# Side-chain requirements for an antibody Fv against SD3-1

The site considered here, on the G-type lectin S-receptor-like serine/threonine-protein kinase SD3-1 of Arabidopsis thaliana, poses a problem of mixed chemistry. Aromatic strand residues lie beside a short, partly polar helix and loops rich in proline, leucine and asparagine. An antibody must cover the nonpolar surface while supplying hydrogen bonds to the polar groups it takes out of water.

Target sequence: EIQLGSKLVVGENTLWVSNNGDFALGFFNPPGLLNRFSIGIWFNSNSIPYDQRKVVWVAGAGVVVSDNSSYFELTRNGELVLFDSLLGVPVWNSKTNRFSVSSALLRDDGNLVLLKDREEIVWQSFG

Starting Fv: VH: QVQLQESGPGLVKPSQTLSLTCSFSGFSLSSRGYYVGWIRQPSGKGLEWLAHIYYSGSTSYNPSLKSRLTISKDTSKNQVSLKITSVTAADTAVYFCARVRYDWFRGYYAMDVWGQGTLVTVSS VL: DIQMTQSTSSLSASVGDRVTITCRASQSIGNYLSWYQQKPGKAVKLLIYDASNLETGVPSRFSGSGSGTDYTLTISSLQQEDFATYFCQQYDNYPLTFGQGTKLEIK

Computed backbone of the complex, before any changes:
Amino acid sequence: EIQLGSKLVVGENTLWVSNNGDFALGFFNPPGLLNRFSIGIWFNSNSIPYDQRKVVWVAGAGVVVSDNSSYFELTRNGELVLFDSLLGVPVWNSKTNRFSVSSALLRDDGNLVLLKDREEIVWQSFG
Amino acid sequence: QVQLQESGPGLVKPSQTLSLTCSFSGFSLSSRGYYVGWIRQPSGKGLEWLAHIYYSGSTSYNPSLKSRLTISKDTSKNQVSLKITSVTAADTAVYFCARVRYDWFRGYYAMDVWGQGTLVTVSS
Amino acid sequence: DIQMTQSTSSLSASVGDRVTITCRASQSIGNYLSWYQQKPGKAVKLLIYDASNLETGVPSRFSGSGSGTDYTLTISSLQQEDFATYFCQQYDNYPLTFGQGTKLEIK
């Protein structure tokens, strides 16, 4: 379960992983782009090279950030925010600051969900 | 040991299509993590990047030349080919191929291994 | 397109000299810059990537520095085999672009 204030940063190679390990969420460099990174969810298998793993969701329908200091954060206000540190601006957010989000979860079906009271789904990636 | 070698026609007449082949060993485009690209150098001039191709078939082209360029690969032969259509004297250059490492998380590295180049002259 | 400028096309130097070669980008390139060595009849050789990282197998007398738009390659004590042409290249954005080159010649 992902707590408020949790952050992924380009270049640190950290991932949010589903409980059974079948899905991962993290930054990747889309092939054919230079110095540009997306947040995606993909099937997480050690036997498949990362560039062959199927991406099932990308934040903001493929918006990108530059720089290895850019980040994706579940803010203390309950928003998912993709922030470009070179530009100094957010490039995408989930618009959930009014939804009383308590945490996030990457589910075993690859759906990223935002939860109220750790139970009620108030936003989802597949929705 | 990683090696790349360019081959080409040497001489091409104006308006024809120039075909170049990069043969390589010590790595594969069936192996993750590499691009192979083409760079040229006209006599007494600087280097100009033309195109590159990734294991997956993803390609990028120099937009100033994109309408005339086609890059392709033959993974079973460890070869990458470049075609340039409608050549003129301005296409006379030494043509290099080079390998670029790619990482899913980091992206591109610099061109870490180059071929020795092949001269192509466009002349009537 | 990002223009890479090496303002000096030719340098003369002696063995043992400290040599600095400069490269300027037309916009900030986030340290996505490499340096190459080119000798006639030989494959181009990568020296420095990410502005300051020495490629494996390259002598430690080579170093790179800089940030933003201004970058330098330094050879701390020039050797006979270092007489060559040196190019910078950016890989921050397409198209990939190179400096015009700096030829290092025996004085």
């Amino acid at each position: 379960e992902i707590q408020l204030g949790s952050k992924l940063v380009v270049g640190e190679n950290t991932l949010w992983v589903s409980n059974n390990g079948d899905f991962a969420l993290g930054f990747f460099n889309p092939p054919g782009l230079l110095n540009r990174f997306s947040i995606g969810i993909w099937f997480n298998s050690n036997s498949i090279p990362y560039d062959q793993r199927k991406v099932v969701w990308v934040a903001g329908a493929g918006v990108v950030v530059s720089d290895n200091s850019s980040y994706f954060e579940l803010t203390r206000n309950g928003e998912l925010v993709l922030f470009d540190s070179l530009l100094g601006v957010p490039v995408w957010n989930s618009k959930t600051n009014r939804f009383s989000v308590s945490s996030a979860l990457l589910r075993d079906d690859g759906n990223l969900v935002l939860l109220k009271d750790r139970e009620e789904i108030v936003w989802q990636s597949f929705g | 040991q990683v090696q790349l070698q360019e081959s080409g026609p040497g001489l091409v007449k104006p308006s024809q299509t120039l075909s170049l082949t990069c043969s390589f060993s010590g790595f594969s485009l069936s192996s993750r993590g590499y691009y192979v690209g083409w760079i040229r150098q006209p006599s007494g001039k600087g280097l100009e990047w033309l195109a590159h191709i990734y294991y997956s078939g993803s390609t990028s082209y120099n937009p100033s030349l994109k309408s005339r360029l086609t890059i392709s690969k033959d993974t079973s032969k460890n070869q990458v080919s470049l075609k340039i259509t409608s050549v003129t004297a301005a296409d006379t250059a030494v043509y290099f191929c080079a390998r670029v490492r790619y990482d899913w998380f980091r992206g591109y590295y610099a061109m870490d291994v180059w071929g020795q180049g092949t001269l192509v002259t466009v002349s009537s | 397109d990002i223009q890479m400028t090496q303002s000096t096309s030719s340098l003369s130097a002696s063995v043992g000299d400290r040599v600095t070669i400069t490269c300027r980008a037309s916009q900030s390139i986030g340290n996505y810059l490499s340096w190459y060595q080119q000798k006639p009849g030989k494959a181009v050789k990568l020296l420095i990537y990410d502005a300051s990282n020495l490629e494996t197998g390259v002598p430690s007398r080579f170093s790179g520095s800089g940030s933003g738009t201004d970058y330098t390659l330094t050879i701390s004590s020039l050797q006979q085999e270092d007489f060559a042409t040196y190019f910078c290249q950016q890989y921050d954005n397409y198209p990939l672009t190179f400096g015009q080159g700096t030829k290092l010649e025996i004085k």

All structures and binding effects described here are predicted by computation, and none is measured at the bench. Numbering is sequential along each chain rather than by an antibody convention. Each mutant is compared with the parent sequence, meaning the best design up to that point.

## The first and second heavy loops

The first mutant is heavy S31T + G33S + S58I. Heavy Ser31 and Gly33, in CDR-H1, make no lasting contact, while heavy Ser58, in CDR-H2, grazes target Pro31 and Gly32. The predicted effect is neutral, and the parent sequence stands. Heavy Ile58 rests against target Pro31, and heavy Arg32 gains a salt bridge to target Asp51 and a hydrogen bond to target Gln52, so added contacts alone do not ensure improvement.

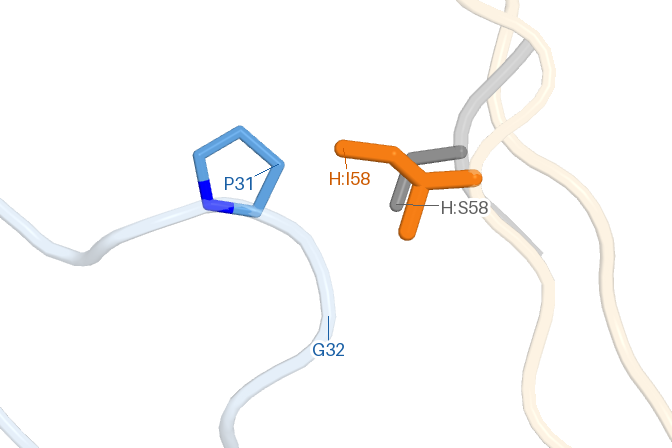
Heavy S58I beside target Pro31 and Gly32, with the old side chain in gray, the new one in orange and target residues in blue. Dashes in these pictures mark polar contacts in a single prediction; the text counts only contacts that most of the models share.

## The third heavy loop and the first light loop

In heavy F105Y + heavy Y109T + light G30S, only heavy Phe105 starts with steady contacts, lying against target Asn13, Trp42 and Tyr50. By the model, this mutant is probably less likely to bind, and it is set aside. Heavy Tyr105 keeps target Asn13 and forms a backbone hydrogen bond with target Gly11, but leaves the aromatic residues as the antibody shifts. The added hydroxyl may suit that nonpolar patch poorly, although the accompanying mutations could contribute.

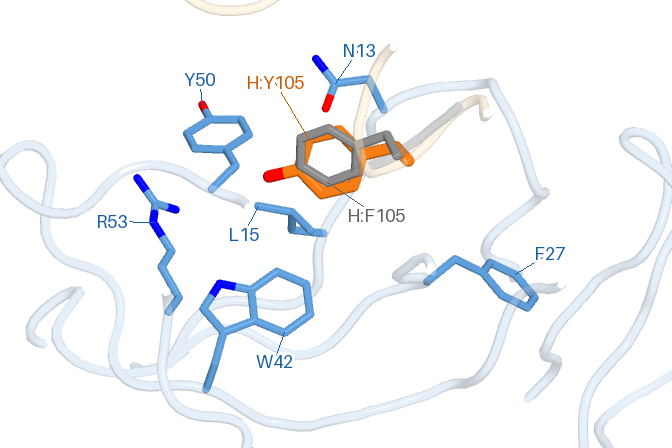
Heavy F105Y among target Asn13, Leu15, Phe27, Trp42 and Tyr50.

Light G30S alone replaces a CDR-L1 glycine that has no stable partner. Predicted binding is about the same, so the parent sequence stays. The serine only brushes target Asn35, Asp67 and Asn68, which suggests a tolerant position at the rim.

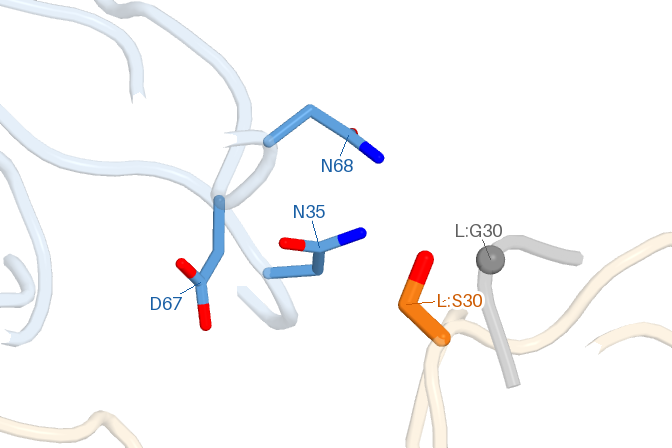
Light G30S near target Asn35, Asp67 and Asn68.

Heavy W104E changes a CDR-H3 tryptophan that contacts target Phe28, Trp42, Tyr50, Asp51 and Val55 and shares a backbone hydrogen bond with target Asn29. The predicted effect is negative, and the mutation is dropped. The glutamate retains only target Tyr50, and the antibody moves. A small, charged side chain probably cannot replace the broad indole surface, and target Asp51 may also repel it.

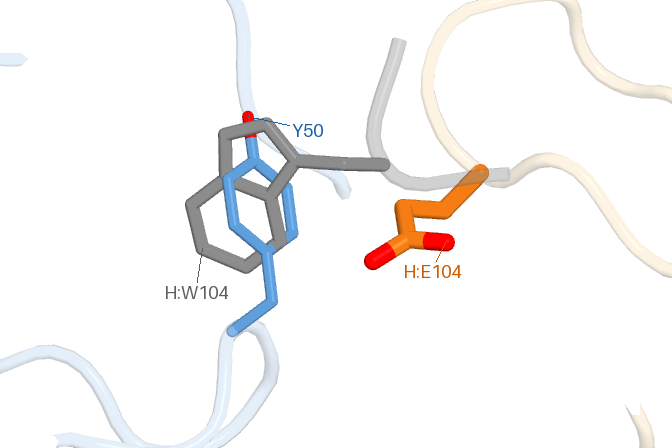
Heavy W104E beside target Tyr50, with the old binder superimposed on the new pose.

## Around the target's proline loop

Heavy S58I now appears alone, replacing the serine that skims target Pro31 and Gly32. The model finds this mutant far more likely to bind, and it becomes the parent sequence. The isoleucine lies against the ring of target Pro31, plausibly burying nonpolar surface that serine leaves exposed. The contacts do not explain why the same mutation brings no net gain in the first mutant.

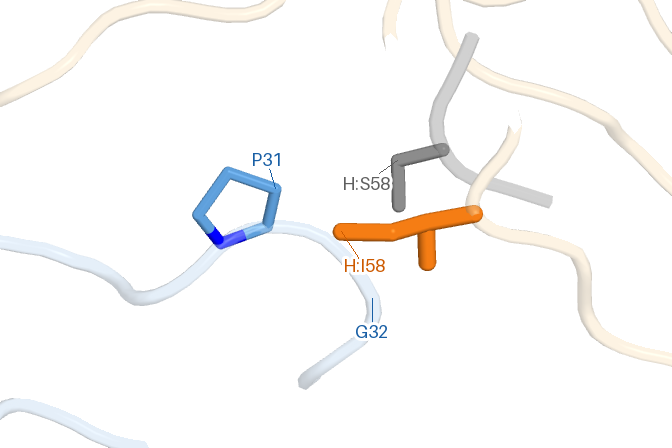
Heavy S58I next to target Pro31 and Gly32.

Heavy Y54V + Y102L + F105N replaces three aromatic residues. Heavy Tyr54 and Tyr102 both touch target Pro31, the latter also contacting target Asn29 and bonding to its backbone, while heavy Phe105 meets target Asn13 and Trp42. The predicted effect is strongly negative, and the mutant is discarded. No reliable arrangement of the complex emerges. Loss of ring packing is a reasonable inference, but no single mutation can be blamed.

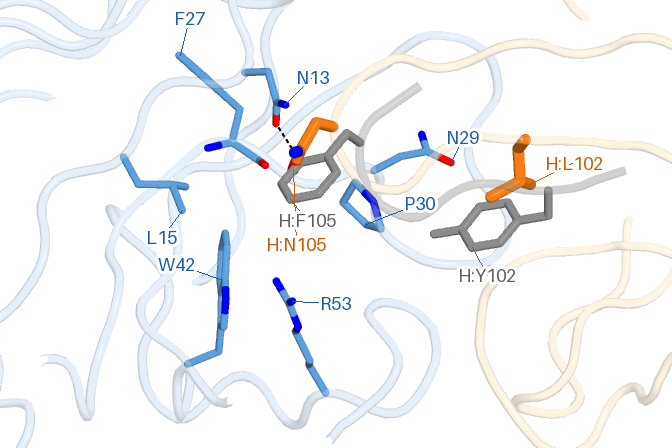
Heavy F105N + Y102L with target Asn13, Leu15, Phe27, Asn29, Pro30 and Trp42.

Heavy I58Y + heavy Y109T + light G30S alters the isoleucine on target Pro31 and two residues without steady contacts. Binding is less likely, by the model, and the parent sequence is kept. Heavy Tyr58 instead lies on target Gly32 and bonds to its backbone, while light Tyr94 loses its packing there. The larger ring may fit the proline loop less well than isoleucine, though it is not tested alone.

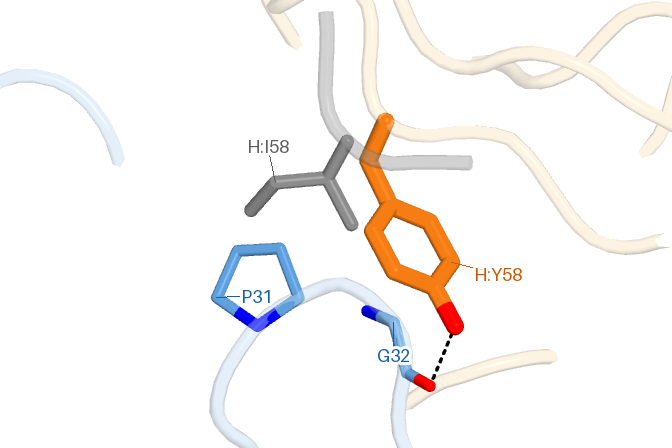
Heavy I58Y at target Pro31 and Gly32.

## The target's helix and the interface rim

The next mutant is heavy S31T + heavy R32S + heavy G33S + heavy Y109T + light G30S. Heavy Ser31 and Arg32 only graze target Gln52, and the others lack consistent partners. The predicted effect is slightly positive, and all five mutations enter the parent sequence. Heavy Ser33 now hydrogen bonds to target Asp51. A hydroxyl suits this carboxylate, but the gain belongs to the set as a whole.

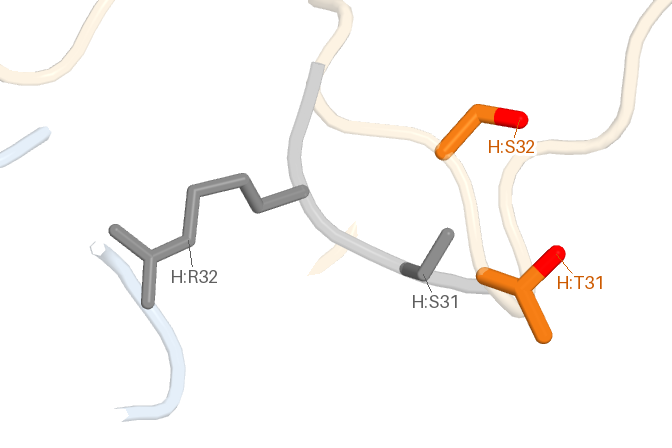
Heavy R32S + S31T, with the old binder superimposed on the new pose and no target residue near enough to draw.

Heavy S33G + I58Y + S60Y changes the serine bonded to target Asp51, the isoleucine on target Pro31 and a CDR-H2 serine that just reaches target Gly32. This mutant is far less likely to bind, by the model, and is not kept. Heavy Tyr58 still meets target Pro31, and heavy Tyr60 bonds to the target Gly32 backbone. However, heavy Gly33 has no partner, heavy Tyr35 loses its bond to target Gly32, and heavy Tyr54 and Tyr102 leave target Pro31. The new rings may crowd established residues off the loop.

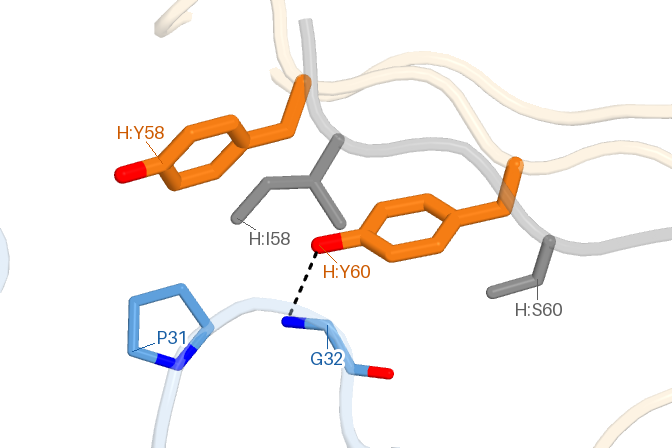
Heavy I58Y + S60Y beside target Pro31 and Gly32.

In heavy L29F + heavy V100I + light D92N, neither heavy residue has a steady target contact, whereas light Asp92, in CDR-L3, touches and hydrogen bonds to target Asn35. A slightly positive effect is predicted, making this the parent sequence. Light Asn92 keeps the hydrogen bond, and the new heavy residues still lack target partners. A neutral amide may be cheaper to bury than a carboxylate, or the larger heavy residues may support their loops; the contacts do not settle this.

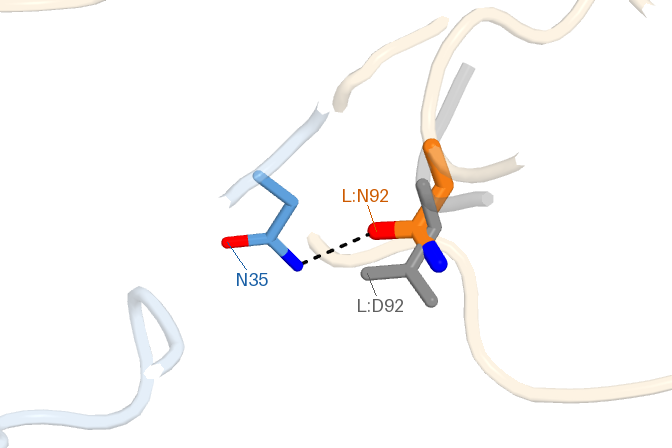
Light D92N beside target Asn35.

Heavy S33G + I100V + T109E removes the hydroxyl bonded to target Asp51 and changes two CDR-H3 residues with no lasting contacts. The model sees essentially no difference, and the parent sequence remains. Heavy Gly33 merely grazes target Asp51, and heavy Val100 and Glu109 find no partner. The serine's bond therefore appears dispensable.

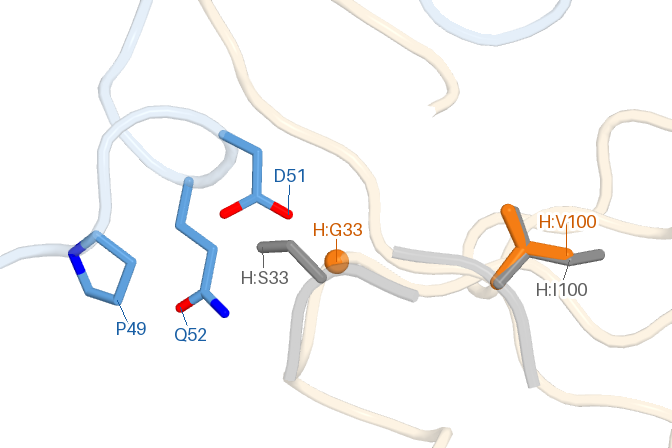
Heavy S33G + I100V with target Pro49, Asp51 and Gln52.

Heavy S33G + S60N again removes that bond and also replaces the serine lightly touching target Gly32. The predicted effect is neutral, and neither mutation is retained. Heavy Asn60 contacts target Gly32 and bonds to its backbone, while heavy Tyr55 loses packing against target Asp51 and Gln52. These changes may cancel, or each may be small.

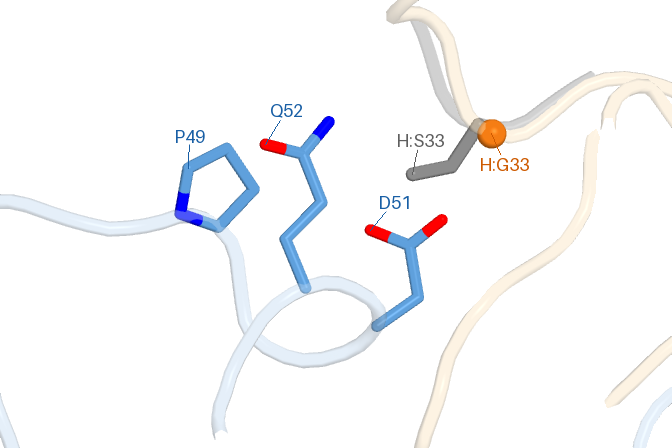
Heavy S33G near target Pro49, Asp51 and Gln52.

## The heavy-chain aromatics and their neighbours

Heavy Y35W + Y54R + W104I spans all three heavy loops. Heavy Tyr35 bonds to the target Gly32 backbone, heavy Tyr54 touches target Pro31 and bonds to target Asp51, and heavy Trp104 covers the patch around target Phe28 and Trp42. By the model, binding becomes far less likely, and the mutant is rejected. In the shifted complex, heavy Trp35 has no steady contact, heavy Arg54 makes only glancing ones, and heavy Ile104 keeps just target Tyr50. This resemblance to glutamate suggests that heavy position 104 needs size and shape as well as hydrophobicity, although the other mutations may share responsibility.

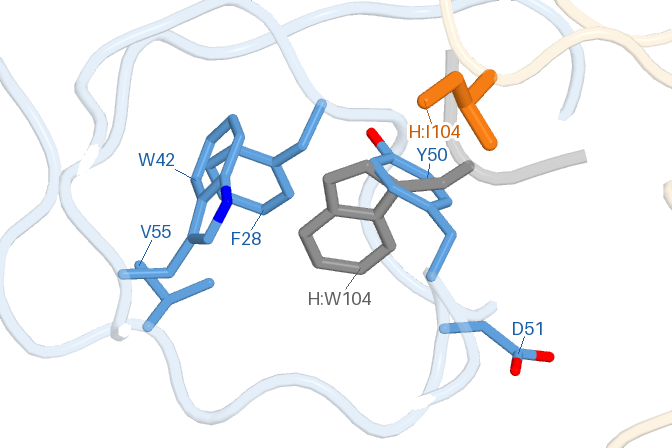
Heavy W104I among target Phe28, Trp42, Tyr50, Asp51 and Val55.

Heavy F105R replaces the ring that now rests on target Asn13, Leu15, Trp42 and Tyr50. The predicted effect is large and negative, so phenylalanine stays. Arginine still contacts target Leu15, Trp42 and Tyr50 and bonds to the target Phe27 backbone, but heavy Ser33, Tyr54 and Tyr55 lose their hydrogen bonds to target Asp51. Burying a charge here probably costs more than the new bond returns, consistent with the tentative result for tyrosine.

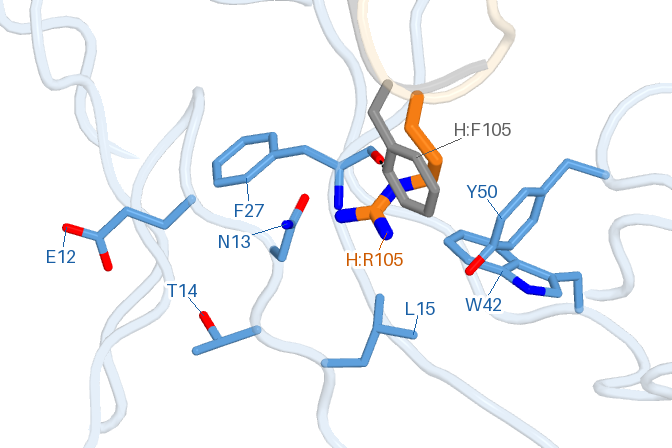
Heavy F105R among target Asn13, Leu15, Phe27, Trp42 and Tyr50.

Heavy F29L + S33N + S60N changes a phenylalanine without target partners, the serine bonded to target Asp51 and the serine bordering target Gly32. The mutant is about as likely to bind, by the model, and is not carried forward. Heavy Asn33 bonds to target Asp51 through its own backbone and heavy Asn60 engages target Gly32, while heavy Tyr54 and Tyr55 lose their bonds to target Asp51. One polar arrangement seems to substitute for another.

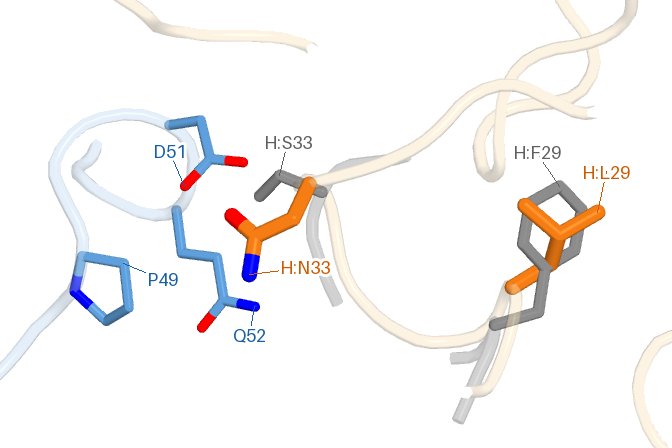
Heavy S33N + F29L with target Pro49, Asp51 and Gln52.

## The assembled interface

The best design is the parent sequence established by heavy L29F + heavy V100I + light D92N. In total it carries heavy L29F + S31T + R32S + G33S + S58I + V100I + Y109T and light G30S + D92N. By the model it is far more likely to bind than the starting Fv, and its interface is predicted with confidence.

Final Fv: VH: QVQLQESGPGLVKPSQTLSLTCSFSGFSFSTSSYYVGWIRQPSGKGLEWLAHIYYSGITSYNPSLKSRLTISKDTSKNQVSLKITSVTAADTAVYFCARIRYDWFRGYTAMDVWGQGTLVTVSS VL: DIQMTQSTSSLSASVGDRVTITCRASQSISNYLSWYQQKPGKAVKLLIYDASNLETGVPSRFSGSGSGTDYTLTISSLQQEDFATYFCQQYNNYPLTFGQGTKLEIK

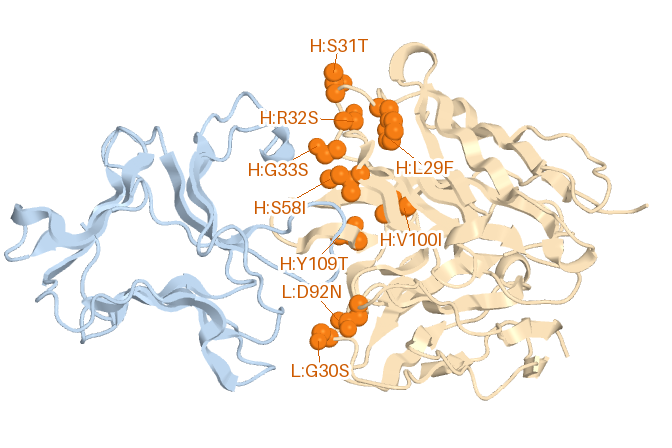
The whole final complex, with the target in pale blue, the binder in pale orange and side chains that differ from the start as orange spheres.

The predictions favor an aromatic CDR-H3 core, with heavy Trp104 and Phe105 against target Trp42 and Tyr50. They also favor a branched nonpolar side chain on target Pro31, where heavy Ile58 gives the clearest single gain. Around that target loop, the preferred design retains heavy Tyr35, Tyr54, Tyr102 and Tyr108 and light Tyr94, although their individual contributions are not isolated.

At the polar edge, it offers hydroxyls to target Asp51, light Asn92 to target Asn35 and heavy Arg106 to target Asp67. Heavy positions 29, 33, 100 and 109 and light position 30 appear tolerant. The predictions disfavor charge at heavy 104 or 105, removal of several interface aromatics together, and combinations that place tyrosine at heavy 58, especially with another at heavy 60. Here an extra hydrogen bond is not expected to make up for disturbed nonpolar packing.